Mutations in a minibinder against a DUF86 domain-containing protein

The target was a DUF86 domain-containing protein from Cyanobacteriota: MSRDSASLIDIVRDGELILQFAQGVSREQLESDVMRQSAILYQITIMGEATKRLSREFRSQHTEVPWDDIAGMRDMIAHQYDRLDMNIVWQVIQRNIPDLLIMIVPLLPVQDD

The starting binder was: VPGETEEERKARLRRRVRRKMAQRKAIYEKHMRLVGTYLRNAEKDGAPPSEVARIKRMGENNTENYEAIMKGLQEELDELSR

The two are predicted to dock like this:
Amino acid sequence: MSRDSASLIDIVRDGELILQFAQGVSREQLESDVMRQSAILYQITIMGEATKRLSREFRSQHTEVPWDDIAGMRDMIAHQYDRLDMNIVWQVIQRNIPDLLIMIVPLLPVQDD
Amino acid sequence: VPGETEEERKARLRRRVRRKMAQRKAIYEKHMRLVGTYLRNAEKDGAPPSEVARIKRMGENNTENYEAIMKGLQEELDELSR
Repeated sequence: MSRDSASLIDIVRDGELILQFAQGVSREQLESDVMRQSAILYQITIMGEATKRLSREFRSQHTEVPWDDIAGMRDMIAHQYDRLDMNIVWQVIQRNIPDLLIMIVPLLPVQDD
Repeated sequence: VPGETEEERKARLRRRVRRKMAQRKAIYEKHMRLVGTYLRNAEKDGAPPSEVARIKRMGENNTENYEAIMKGLQEELDELSR
């Protein structure tokens, strides 16, 4: 399996875990749940790392996907050191991750042999 | 494959095509479940009609692409069955 194919699988899995960690949780509940916040941030970080492993060639073939925004998502949220911007975290969960998954899932690899 | 008969070759190639079709179907179904979940949540949360339409269009585009891919794979399978 190619590095790009493996990275795509990882990105989708990481995005699905982010949504799973937030499932059934109100914004108020998320703001007071530091453990859940940390788990979500970790998954966003790993998703960004998987995105960085995609080849430049692959990313140039799929310019409809905002690859740089995905790779930098952790920095947008956690650049404030110990203080997360919960408005941004909530928007990432409610909109950015679902939009990303809808764009990327059709790109998942098929096994040729 | 050395020593392979023509019938064995066609059978092997048919299995490969069917495996590709199954994988494409699985990816398609996963995408449609994501679209469906998003649309149901968007309705519950009162999302703007333009946002709902955008997501619906993405699902429709994926269906069109999926159907084209599956048609091509079916044609390959038919050729290997002549």

All structures and changes in binding described here were computed, not measured.

The first trial, Gln23Lys, changed a glutamine in binder helix 1 that lay against target Val110 and hydrogen-bonded to the backbone of Gln111. Computationally, the variant bound less favorably than the starting design, which remained the incumbent. It could not be placed reliably on the target, perhaps because lysine could not reproduce the amide's hydrogen bond.

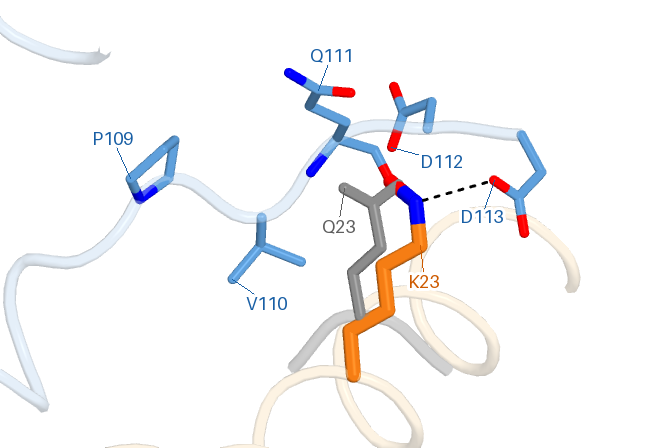
Gln23Lys near target Val110 and Gln111, with the old side chain gray, the new one orange and target residues blue. Here and below, any dashes link polar atoms that lie close in one sampled model; the text follows the consensus of the predictions, so the two can differ.

Ile27Trp enlarged a helix 1 residue that rested on target Val105 and Leu108. The result was a loss of predicted binding relative to the incumbent. No dependable pose emerged, and the indole may have been too bulky for this site.

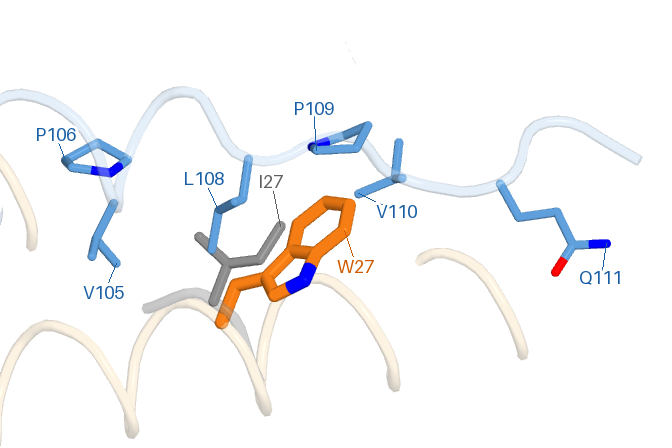
Ile27Trp overlaid on the incumbent's pose, near target Val105 and Leu108.

Glu51Ile replaced a helix 2 glutamate that formed a salt bridge with target Arg95. With it in place, the target was predicted to be engaged less well. The binding geometry was uncertain, but isoleucine cannot pair with a charge, which probably mattered.

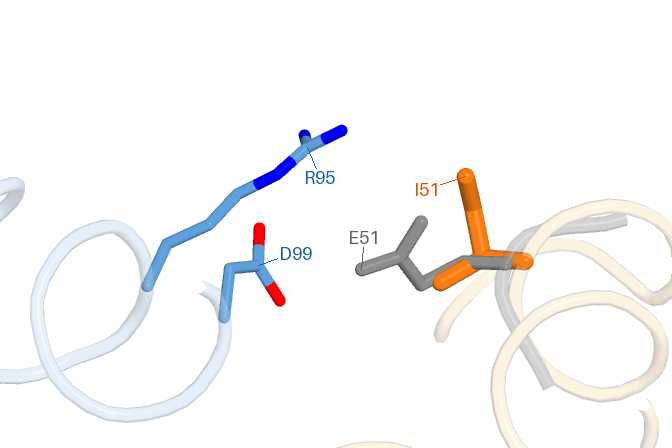
Glu51Ile overlaid on the incumbent's pose, near target Arg95 and Asp99.

Tyr38Gly removed a helix 1 ring that sat against target Pro98 and Ile102. Predicted affinity came out about even, and the incumbent stayed. Glycine only grazed Ile102, while binder Asp45 gained a salt bridge with target Arg95 and binder Arg54 no longer sat near that like charge. Either the tyrosine contributed little or these changes offset its removal.

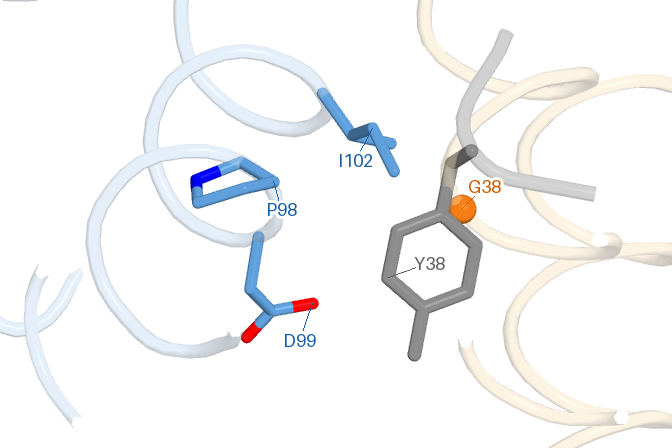
Tyr38Gly with target Pro98, Asp99 and Ile102.

Arg24Met altered a helix 1 arginine that leaned on target Val110. Computed affinity decreased, and the model gave no trustworthy placement. Methionine could in principle cover a valine too, so that contact alone did not explain the loss.

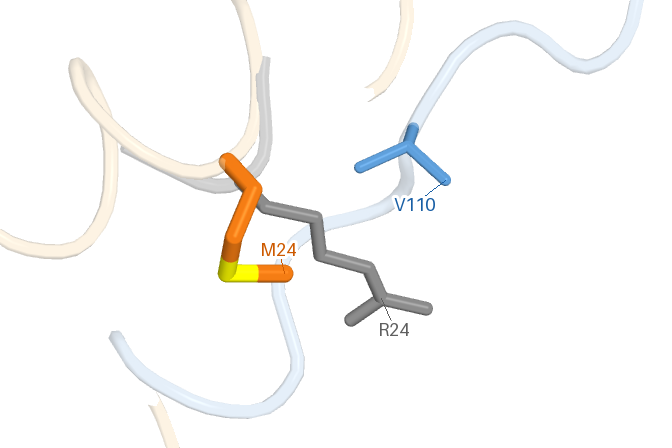
Arg24Met overlaid on the incumbent's pose, beside target Val110.

Ile27Lys put a charge in place of the isoleucine touching target Val105 and Leu108. In the model, this binder bound less favorably than the incumbent. Its pose was unresolved, but burying an amine among nonpolar side chains would probably be costly.

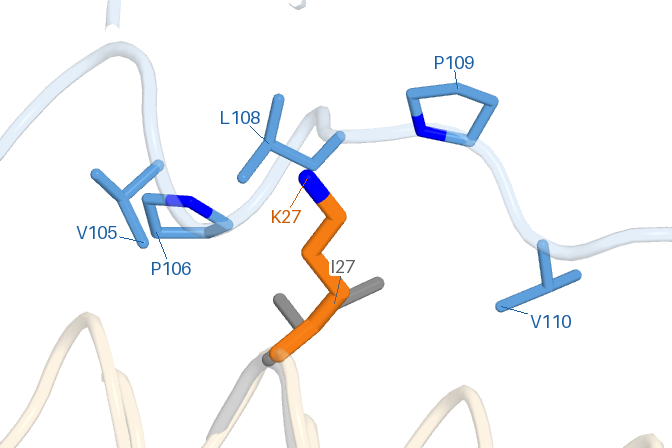
Ile27Lys overlaid on the incumbent's pose, near target Val105 and Leu108.

Arg19Glu reversed the charge of a helix 1 residue that only brushed target Asp113. The predicted result was rough parity, and the mutation was not kept. Glutamate made no persistent contact, suggesting that this peripheral position contributed little.

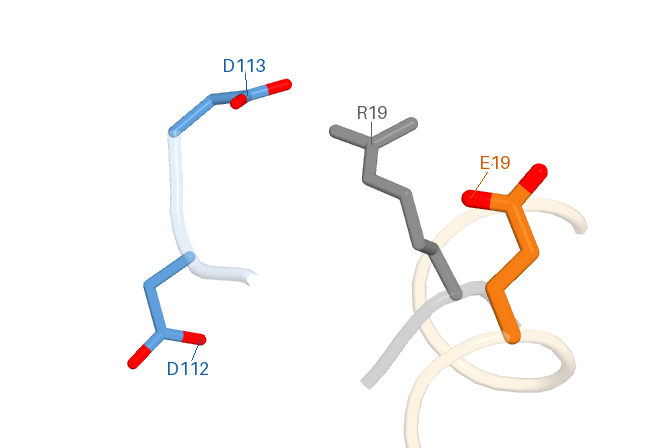
Arg19Glu with target Asp112 and Asp113.

Arg54Lys changed a helix 2 arginine that formed a salt bridge with target Asp99 while lying near the positive Arg95. With lysine in place, modelled engagement was worse, and no reliable pose was found. Since the charge was preserved, arginine's reach or its broader hydrogen-bonding group may have mattered.

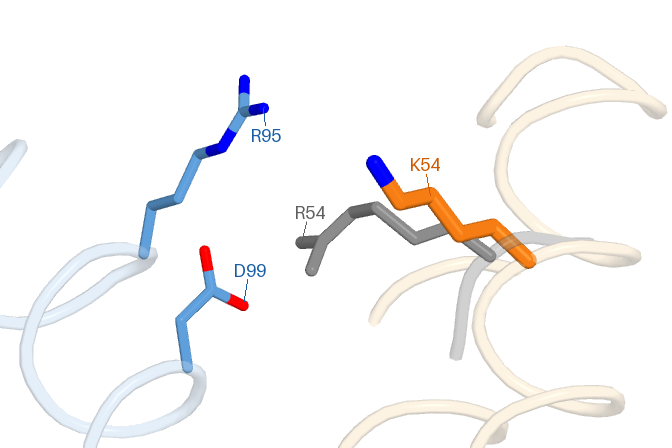
Arg54Lys overlaid on the incumbent's pose, near target Arg95 and Asp99.

Tyr38His substituted a smaller ring for the tyrosine on target Pro98 and Ile102. Its predicted affinity came out far ahead, and it became the incumbent. Histidine kept both contacts and also touched and hydrogen-bonded to target Asp99, although binder His31 lost contact with target Val105. Given that glycine had roughly matched tyrosine, the gain probably came from a ring nitrogen positioned to meet the carboxylate.

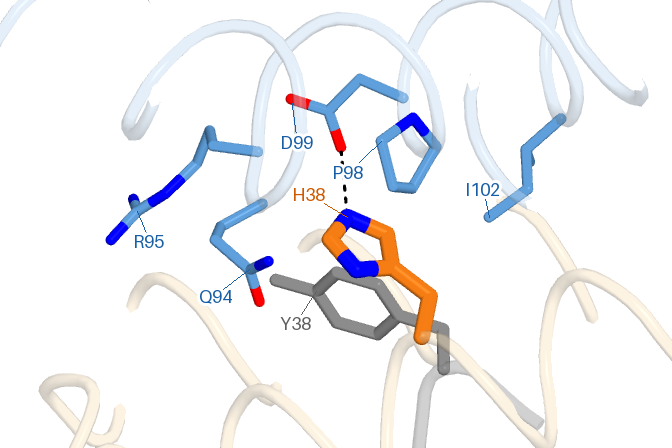
Tyr38His with target Pro98, Asp99 and Ile102.

Lys30His replaced a helix 1 lysine that formed a salt bridge with target Glu16 and lay along Val105. Computed affinity fell sharply relative to the incumbent. Histidine still touched Val105 but offered Glu16 only a hydrogen bond. It is mostly uncharged at neutral pH, so the missing charge pair was the likely cause.

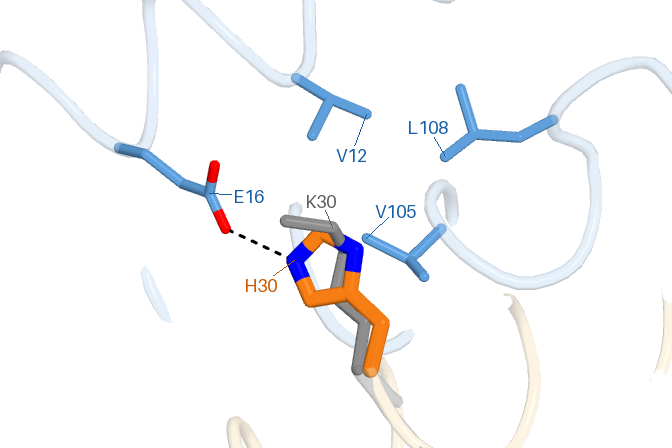
Lys30His with target Glu16 and Val105.

His31Met changed a helix 1 histidine that touched target Ile102 and Pro106 and hydrogen-bonded to the Ile102 backbone. Computationally, the variant bound more favorably, and it became the incumbent with His38 retained. Methionine gave up the hydrogen bond but reached Val105 as well as Ile102 and Pro106, suggesting that a flexible chain fitted this nonpolar patch better than a ring. Shifts elsewhere may also have counted: binder Met58 came against target Asp99, while binder His38 stopped packing there and binder Glu51 no longer lay near its like charge. Binder Asn62 drew back from target Pro106.

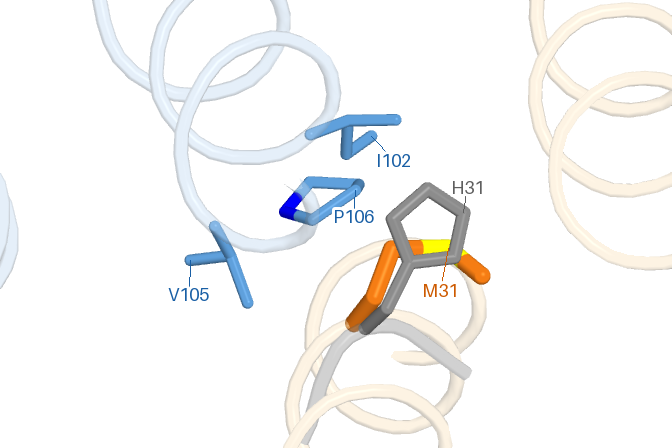
His31Met with target Ile102, Val105 and Pro106.

Val52Ile lengthened a helix 2 residue that had no lasting contact with the target. Predicted binding was about level with the incumbent's, and valine was retained. Isoleucine made no lasting contact either, so the extra carbon presumably had nothing to act on.

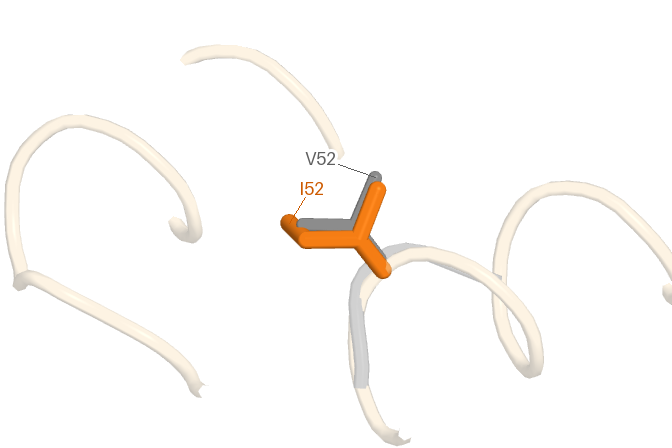
Val52Ile, with no target residue close enough to be drawn.

Lys20Ile replaced a helix 1 lysine paired with target Asp112. With isoleucine in place, the target was predicted to be engaged about as well, and the incumbent stayed. The new side chain rested on target Val110, and binder Lys30, Leu34 and His38 gained packing against target Glu16, Ile102 and Arg95, respectively. These contacts may have compensated for the lost salt bridge.

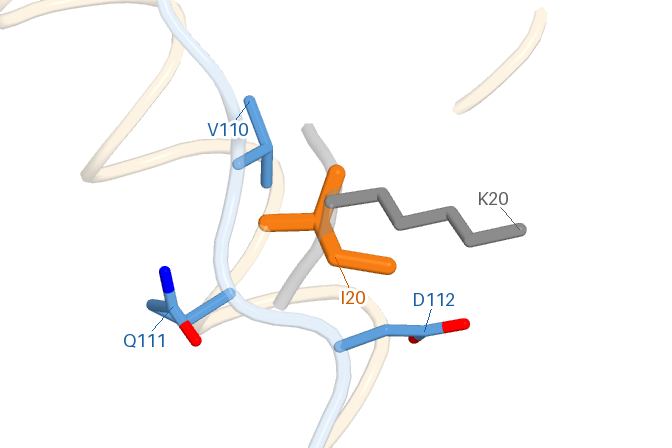
Lys20Ile with target Val110, Gln111 and Asp112.

Met31Phe put an aromatic ring where methionine spanned target Ile102, Val105 and Pro106. Its computed affinity came out behind the incumbent's. Phenylalanine kept Ile102 and Pro106 but missed Val105, and binder Met58 lost target Asp99, although binder His38 packed more widely. As with histidine here, a rigid ring seemed to fit less well.

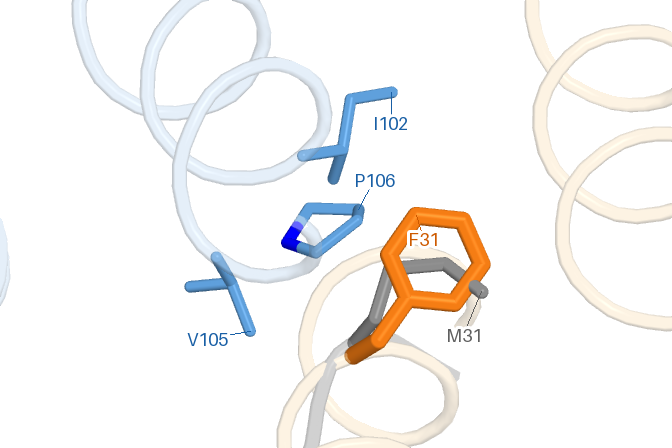
Met31Phe with target Ile102, Val105 and Pro106.

Asn62Tyr enlarged a helix 2 residue that only skimmed target Ile102 and Pro106. Predicted affinity decreased greatly. Tyrosine settled against Pro106, but binder Ile27 lost target Leu108, binder Met58 lost target Asp99, and binder Arg16 traded its salt bridge with target Asp112 for contact with Asp113. The large ring may have pushed other parts of the interface out of position.

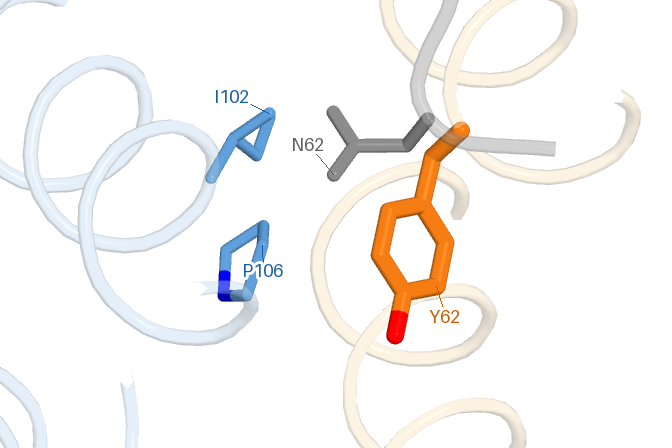
Asn62Tyr with target Ile102 and Pro106.

Ile27Val trimmed one carbon from the isoleucine, which by then touched target Val105, Pro106 and Leu108. In the model, this binder bound far less favorably than the incumbent. Valine kept Val105 and Pro106 but fell short of Leu108. Together with the tryptophan and lysine results, this suggested a site that needed a nonpolar side chain of closely matched size.

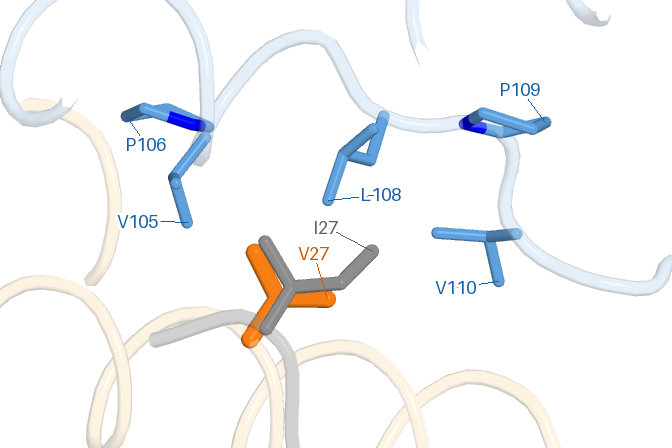
Ile27Val with target Val105, Pro106 and Leu108.

Met31Ser put a small polar residue in place of the methionine on target Ile102, Val105 and Pro106. Predicted affinity increased, and the variant became the incumbent. Serine touched Val105 and Pro106 but not Ile102, whose backbone now accepted a hydrogen bond from binder Asn62. The small side chain may have made room for that bond while preserving the Val105 contact that phenylalanine had lost.

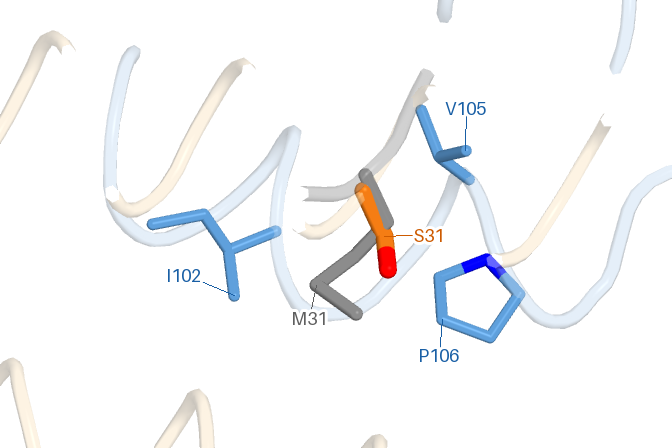
Met31Ser with target Ile102, Val105 and Pro106.

The best design overall carried His31Ser + Tyr38His relative to the start and was predicted to bind far better, with a confidently modelled interface. Its sequence was: VPGETEEERKARLRRRVRRKMAQRKAIYEKSMRLVGTHLRNAEKDGAPPSEVARIKRMGENNTENYEAIMKGLQEELDELSR

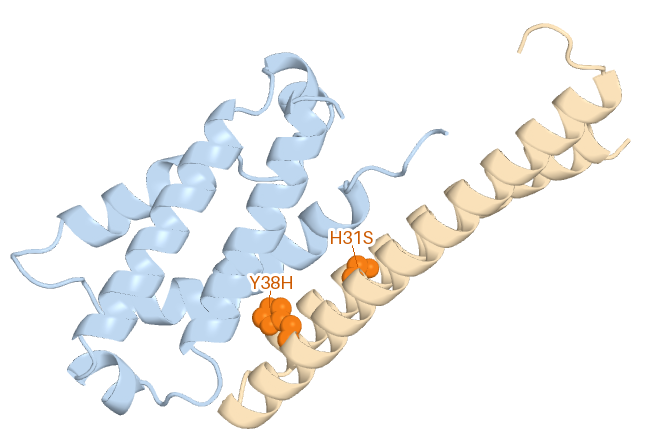
The whole final complex, with the target pale blue, the binder pale orange and binder Ser31 and His38 side chains as orange spheres.

The predictions favored a binder that covered the target's nonpolar stretch from Pro98 to Val110 and met the charges beside it. On binder helix 1, the clearest preferences were isoleucine at 27 to reach target Leu108, a positive lysine at 30 to pair with target Glu16, and histidine at 38 to hydrogen-bond to target Asp99. Position 31 did best as a small serine, with binder Asn62 bonding to the backbone of target Ile102. The predictions also favored keeping binder Gln23 and Arg24 against target Val110, and binder Glu51 and Arg54 opposite target Arg95 and Asp99, though each preference rested on one substitution with an uncertain pose. They disfavored bulky rings at binder positions 27, 31 and 62, a charged or shorter residue at 27, and loss of the charge at 30. Binder positions 19, 20 and 52 tolerated the mutations tried without a predicted gain.